The target is a CYTH domain-containing protein from the Bacteroidota/Chlorobiota group, possibly just one domain of it: MAQNLELKVRVNSHESFKKILKAISAEYKGVLLQKDTYYNYKKGLLKLRSVNGGFEFIKYLRDESADKRWSNYELIKITSQNAEEFLNDVFTVEAVVEKSRELYLYKNTRIHLDTVKSLGNFIELETVVDEKGQSDAEERYWEIFDLLNLSAYDEIKSSYRNLILKK

The starting binder is a nanobody, numbered sequentially along its chain: QVQLVETGGGSVQAGDSLTLSCAASERISNFFRMGWYRQVPGKEREPVAALIIKIDVTNYADSVEGRFTISRDNAKNTMYLRMSSLKPEDTAVYYCAALLRLRPSERYLYWGQGTQVTVSS

Backbone model:
Amino acid sequence: MAQNLELKVRVNSHESFKKILKAISAEYKGVLLQKDTYYNYKKGLLKLRSVNGGFEFIKYLRDESADKRWSNYELIKITSQNAEEFLNDVFTVEAVVEKSRELYLYKNTRIHLDTVKSLGNFIELETVVDEKGQSDAEERYWEIFDLLNLSAYDEIKSSYRNLILKK
Amino acid sequence: QVQLVETGGGSVQAGDSLTLSCAASERISNFFRMGWYRQVPGKEREPVAALIIKIDVTNYADSVEGRFTISRDNAKNTMYLRMSSLKPEDTAVYYCAALLRLRPSERYLYWGQGTQVTVSS
């Protein structure tokens, strides 16, 4: 099965990229304010996601047969407004990733303009492989990659969580 | 093989203007994008200005917006960077780059050897 095409790069600011996105008429989808609180959890990855006034409690189990990939997850939605306070009292907080994400869409490629507290500014691309197949997805991915001049930046392979933990 | 040659670098005073040239060994219209980058010793190379030829769009880094102008002369196969109101922090080696896309998966990025710009306070 072909995988989606993904990229993360660190940038100094988003403004020059926004000018390009407007010039190519990329569809602006809004701002996502997201806070992920990661808890110390020996069986895998455990986090509380706060996004736009809602909470999701997400558990990923460690895949013993693969590298460090997380293959299973379970999610419950929490409506109680004290979810963060409650869970932070129960579990030890390991890391917090707090970000503002502006989302643009161009030919079904998602372009994330992220500002991450304590880490700075990033751009992420995600191009989904759909019924038109892998070659079409690669064409769409490389077009926006080149329009945004992303070859000028080094790819970041690490998650924001891992980048926070290394500080 | 595409070759890019920068000229026009030098030493100037703060507030002065300077124009860099990038002569290409083939037609500028063949490239998807051309641009200028700069590098200060000990720091990563950073983009300064781009001409996205496919869509006829220019783009500038925030730090140079309003002061620098990228342009081209197709007859001379030359791209220019006109730098006005220069500041000491503009001191760097300036590189010309060009992206050739023959097919979606056939992409080639070419670099010049660089030209020094030094701005004294």

The site is mostly helical. One stretch of the target presents E138, E139, W142, E143, F145, D146 and L147, followed by N149 and residues 151 to 154. Another contributes S13, S16, K19, I20, A23 and I24. The nanobody lays CDR1 and CDR3 against the first, largely acidic stretch and CDR2 toward the second, with framework residues at the edges.

All structures and binding effects here are computed, not measured. Each mutant carries one swap and is compared with the template, the best design up to that point.

## Mutant 1: P104→V

The P104→V mutant versus the template: they are predicted to bind about the same. In CDR3, proline rests against target E139. Valine keeps that contact and reaches E138 as well, while binder P47 loses touch with target Y153. The loop apparently does not depend on proline's rigidity, but with no net gain P104 stays.

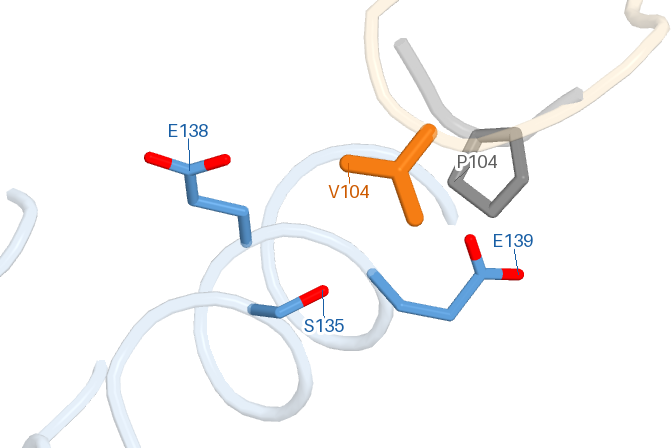
P104→V beside target S135, E138 and E139, with the old side chain gray, the new one orange and target residues blue. In every panel, a dashed line is a polar contact in that particular model; a bond that most other predictions lack is treated as absent in the text.

## Mutant 2: F32→Y

Predicted affinity for the F32→Y mutant goes down. F32, in CDR1, lies against target D146 and L147, and with tyrosine there the complex can no longer be modelled reliably. The only addition is a hydroxyl, so the ring's tip may lack room or a polar partner. F32 is kept.

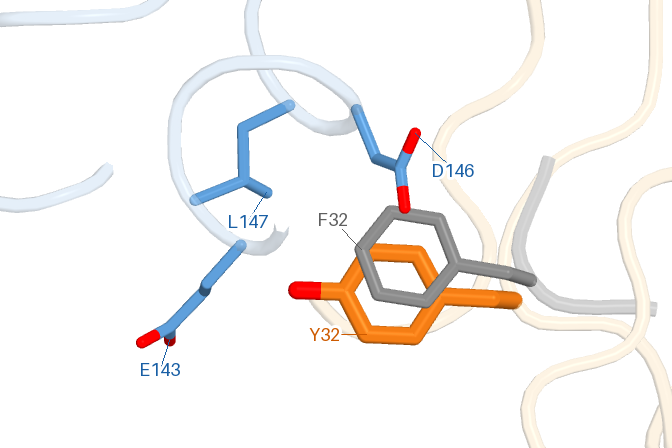
F32→Y near target E143, D146 and L147.

## Mutant 3: F32→W

If the binder is given F32→W, it will likely bind the target worse. Tryptophan is aromatic too, but broader, and again no trustworthy pose emerges. That suggests the space beside target D146 and L147 suits a phenyl ring and little more. The template stands.

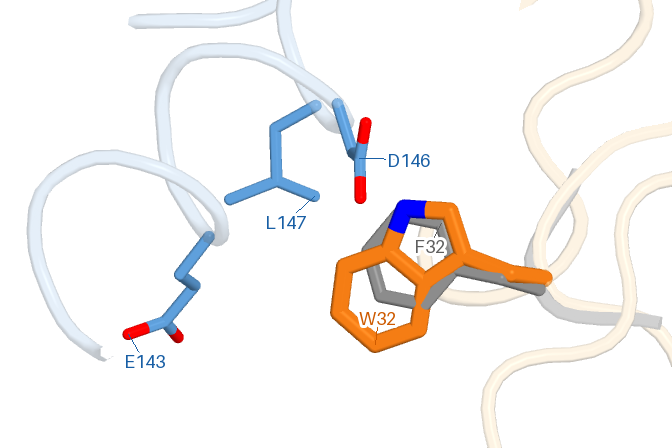
F32→W near target E143, D146 and L147.

## Mutant 4: R107→Y

Set against the template, the R107→Y mutant is predicted to bind far more weakly. This CDR3 arginine lies along target W142, F145 and D146 and forms a salt bridge with D146. Tyrosine could offer a packing surface but no positive charge, and its placement is uncertain. The site probably needs arginine's combination of reach and charge, so R107 remains.

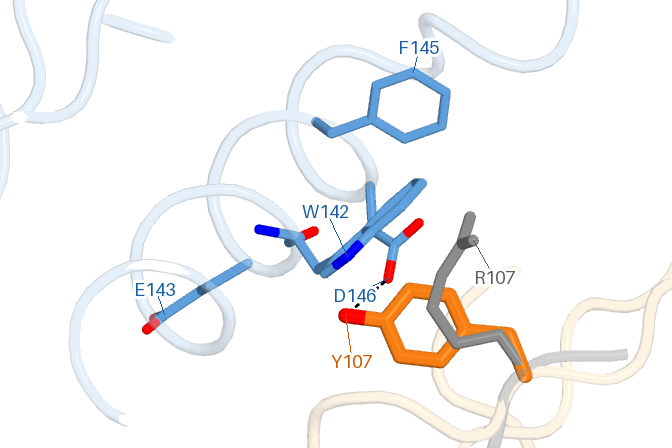
R107→Y with target W142, E143, F145 and D146.

## Mutant 5: V57→I

Predicted affinity for the V57→I mutant stays about the same. Valine, in CDR2, only grazes target A23, and isoleucine's extra carbon closes the gap. Such a small hydrophobic contact seems to add little, and the swap is not carried forward.

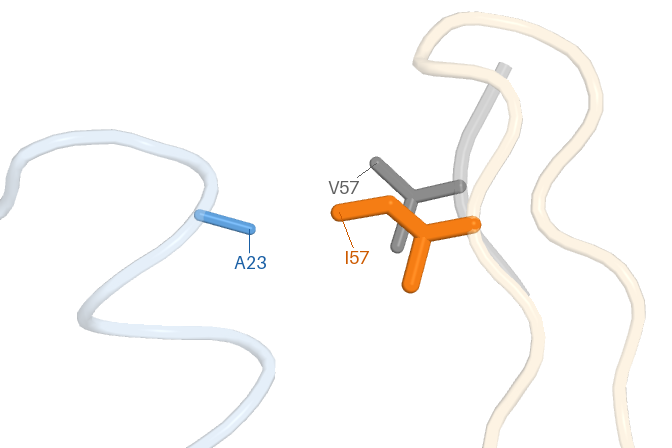
V57→I next to target A23.

## Mutant 6: L99→S

Give the binder L99→S and it will likely bind much worse. L99, in CDR3, presses against target D146, the aspartate that binder R101 and R107 pair with. With serine, the model finds no dependable binding arrangement. The short side chain plausibly leaves a gap beside those salt bridges. Leucine stays.

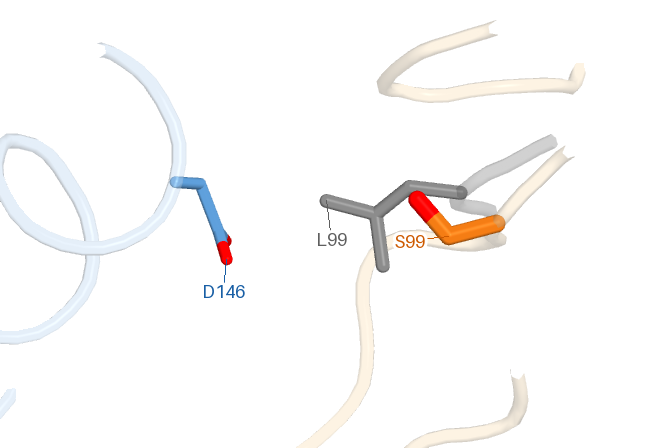
L99→S next to target D146.

## Mutant 7: S105→T

Compared with the template, the S105→T mutant is predicted to bind tighter. This CDR3 serine has no steady contact, whereas threonine, which adds a methyl and keeps the hydroxyl, settles against target E138. Elsewhere, binder I52 picks up target L147, while binder Y37 and P47 slip off target A152 and Y153. The added packing may explain the gain, though the small shifts could also contribute. This mutant becomes the template.

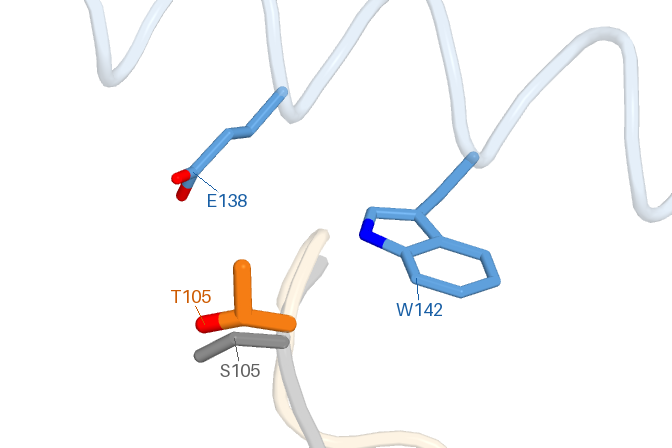
S105→T with target E138 and W142.

## Mutant 8: T105→I

Predicted affinity is essentially unchanged for the T105→I mutant. Isoleucine sits against target E138 just as threonine does. The hydroxyl therefore looks dispensable, and what both offer over serine is probably a branched side chain that reaches the target. T105 is retained.

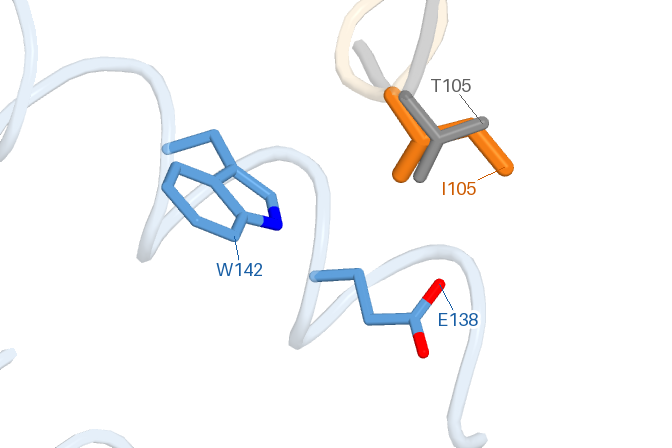
T105→I with target E138 and W142.

## Mutant 9: F32→R

With F32→R, the binder will likely bind the target far worse. Arginine might seem a match for the acidic surroundings, but it gives up the ring that covers target D146 and L147, and no convincing pose results. Nonpolar packing appears to matter more here than charge. The template keeps F32.

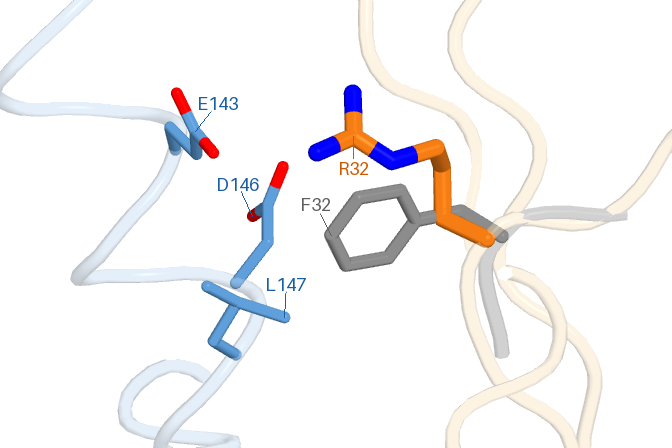
F32→R near target E143, D146 and L147.

## Mutant 10: R33→T

The R33→T mutant versus the template: the mutant is predicted to bind tighter. In CDR1, arginine hydrogen-bonds to target N149 and the backbone of D146, and also leans on N149. Threonine scarcely reaches either.

Around it, binder Y37 trades its hydrogen bond to target N149 for contact with A152. Binder P47 regains target Y153 and binder R107 closes onto target F145, while binder I52 leaves target I20 and L147. These contacts do not clearly explain the gain, though removing a long side chain may let the surfaces seat better. The swap joins the template.

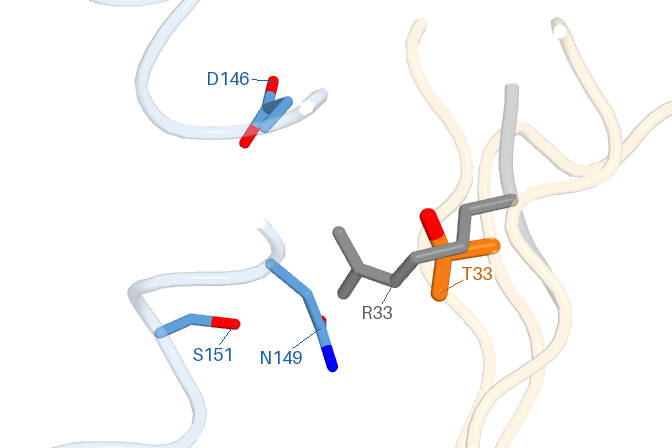
R33→T with target D146, N149 and S151.

## Mutant 11: F32→L

Predicted affinity for the F32→L mutant drops sharply. Leucine is hydrophobic but lacks the flat ring that lies on target D146 and L147, and the complex cannot be placed with confidence. Tyrosine and tryptophan cost less in the predictions than arginine and leucine, so the position seems to want an aromatic ring of phenylalanine's size. F32 stays.

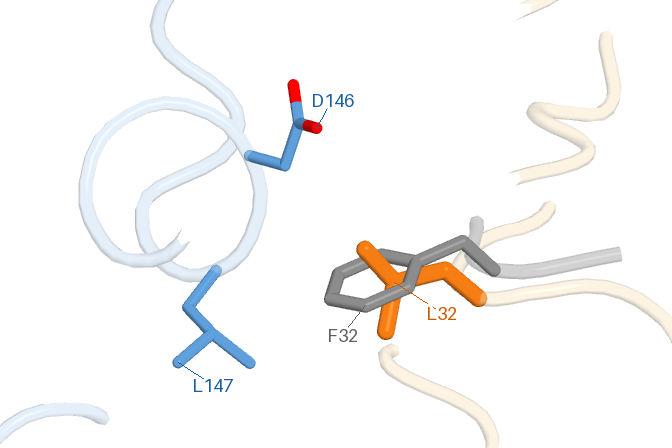
F32→L near target D146 and L147.

## Mutant 12: L99→F

If the binder carries L99→F, it will likely bind much worse. Leucine's contact with target D146 gives way to an unreliable pose. Since both small serine and bulky phenylalanine fare badly, the space probably has a narrow size tolerance. The template is unchanged.

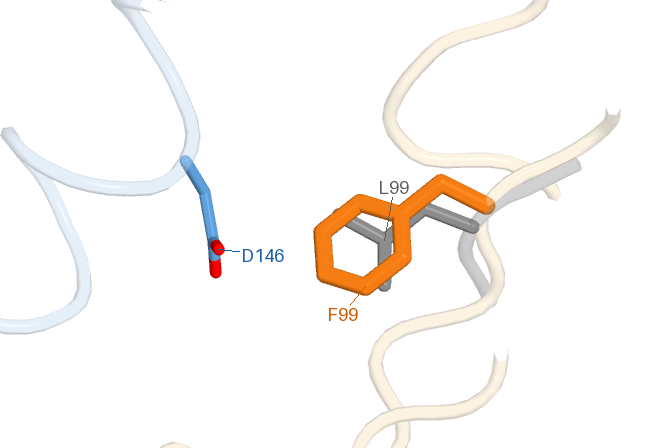
L99→F next to target D146.

## Mutant 13: N59→I

Relative to the template, the N59→I mutant is predicted to bind tighter. This CDR2 asparagine hydrogen-bonded to the backbone of target S16 in the starting design, but now only brushes S16 and I20. Isoleucine packs against both. Nearby, binder V57 meets target K19, and binder Y60 gains a backbone hydrogen bond to target S16. A nonpolar side chain presumably suits I20 better and draws this segment onto the helix. This is the new template.

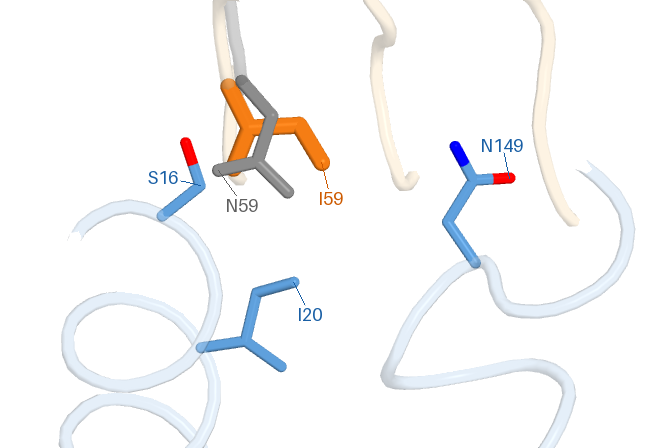
N59→I with target S16, I20 and N149.

## Mutant 14: F31→N

Predicted affinity for the F31→N mutant falls steeply. F31 has no steady contact with the target, yet asparagine leaves the binding pose in doubt. The contacts cannot explain this. Perhaps the ring supports the shape of CDR1 and so positions F32. F31 is kept.

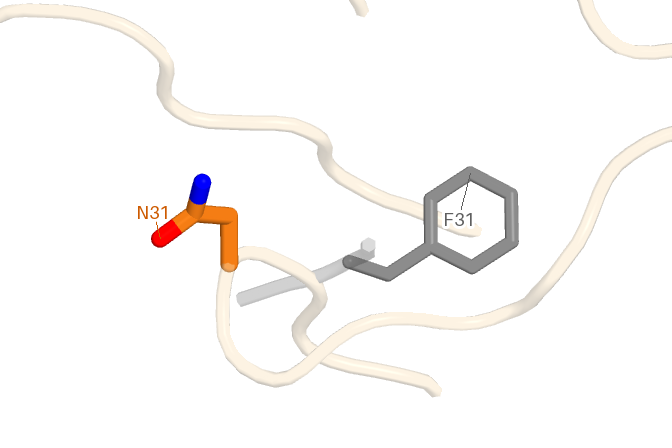
F31→N laid onto the template's pose, with no target residue close enough to be drawn.

## Mutant 15: L99→N

Given L99→N, the binder will likely bind the target worse. Asparagine replaces leucine's packing on target D146 with a hydrogen bond to it. Binder R101 shifts its packing from target D146 to E143, and binder T105 loses contact with target W142. Being close to leucine in size may be why asparagine costs less than serine or phenylalanine, but its hydrogen bond apparently cannot replace the nonpolar fit. L99 remains.

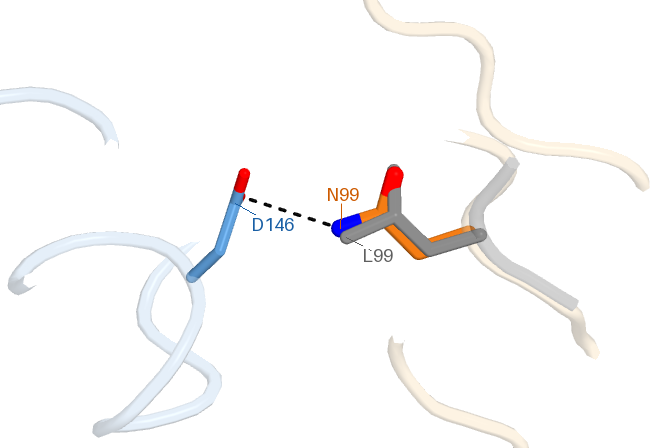
L99→N next to target D146.

## The final design

The best design carries R33→T + N59→I + S105→T. Its interface is modelled with confidence, and it is predicted to bind far better than the starting nanobody.

Its sequence is: QVQLVETGGGSVQAGDSLTLSCAASERISNFFTMGWYRQVPGKEREPVAALIIKIDVTIYADSVEGRFTISRDNAKNTMYLRMSSLKPEDTAVYYCAALLRLRPTERYLYWGQGTQVTVSS

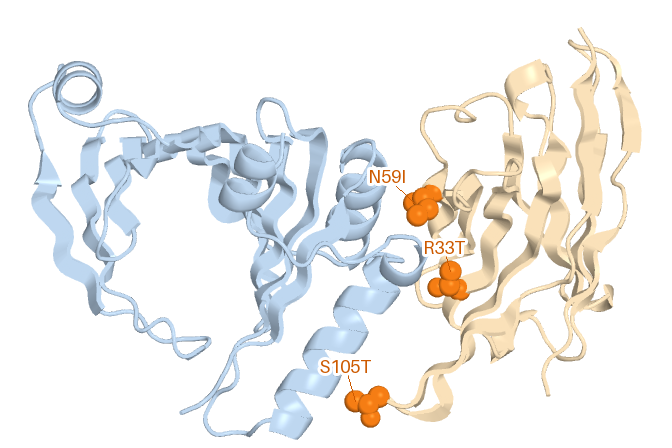
The whole final complex, with the target pale blue, the binder pale orange and the side chains that differ from the start as orange spheres.

## What this target wants

The predictions favor an interface built around target D146. Binder R101 and R107 form salt bridges with it, and R107 also lies across target W142 and F145. Binder F32 and L99 pack alongside, and every replacement tried for them lowers predicted affinity. Position 32 favors a plain phenyl ring, and position 99 a medium-sized aliphatic chain.

Around that core, the predictions favor threonine over arginine at binder position 33, isoleucine at 59 against target S16 and I20, and threonine or isoleucine at 105 against target E138. The modest swaps at binder positions 57 and 104 make little difference.

They argue against resizing or adding polarity to F32 and L99, trading R107 for tyrosine, or treating F31 as expendable because it makes no steady contact. Hydrogen bonds alone are a poor guide here, since predicted binding improves when R33's are lost and worsens when N99 adds one.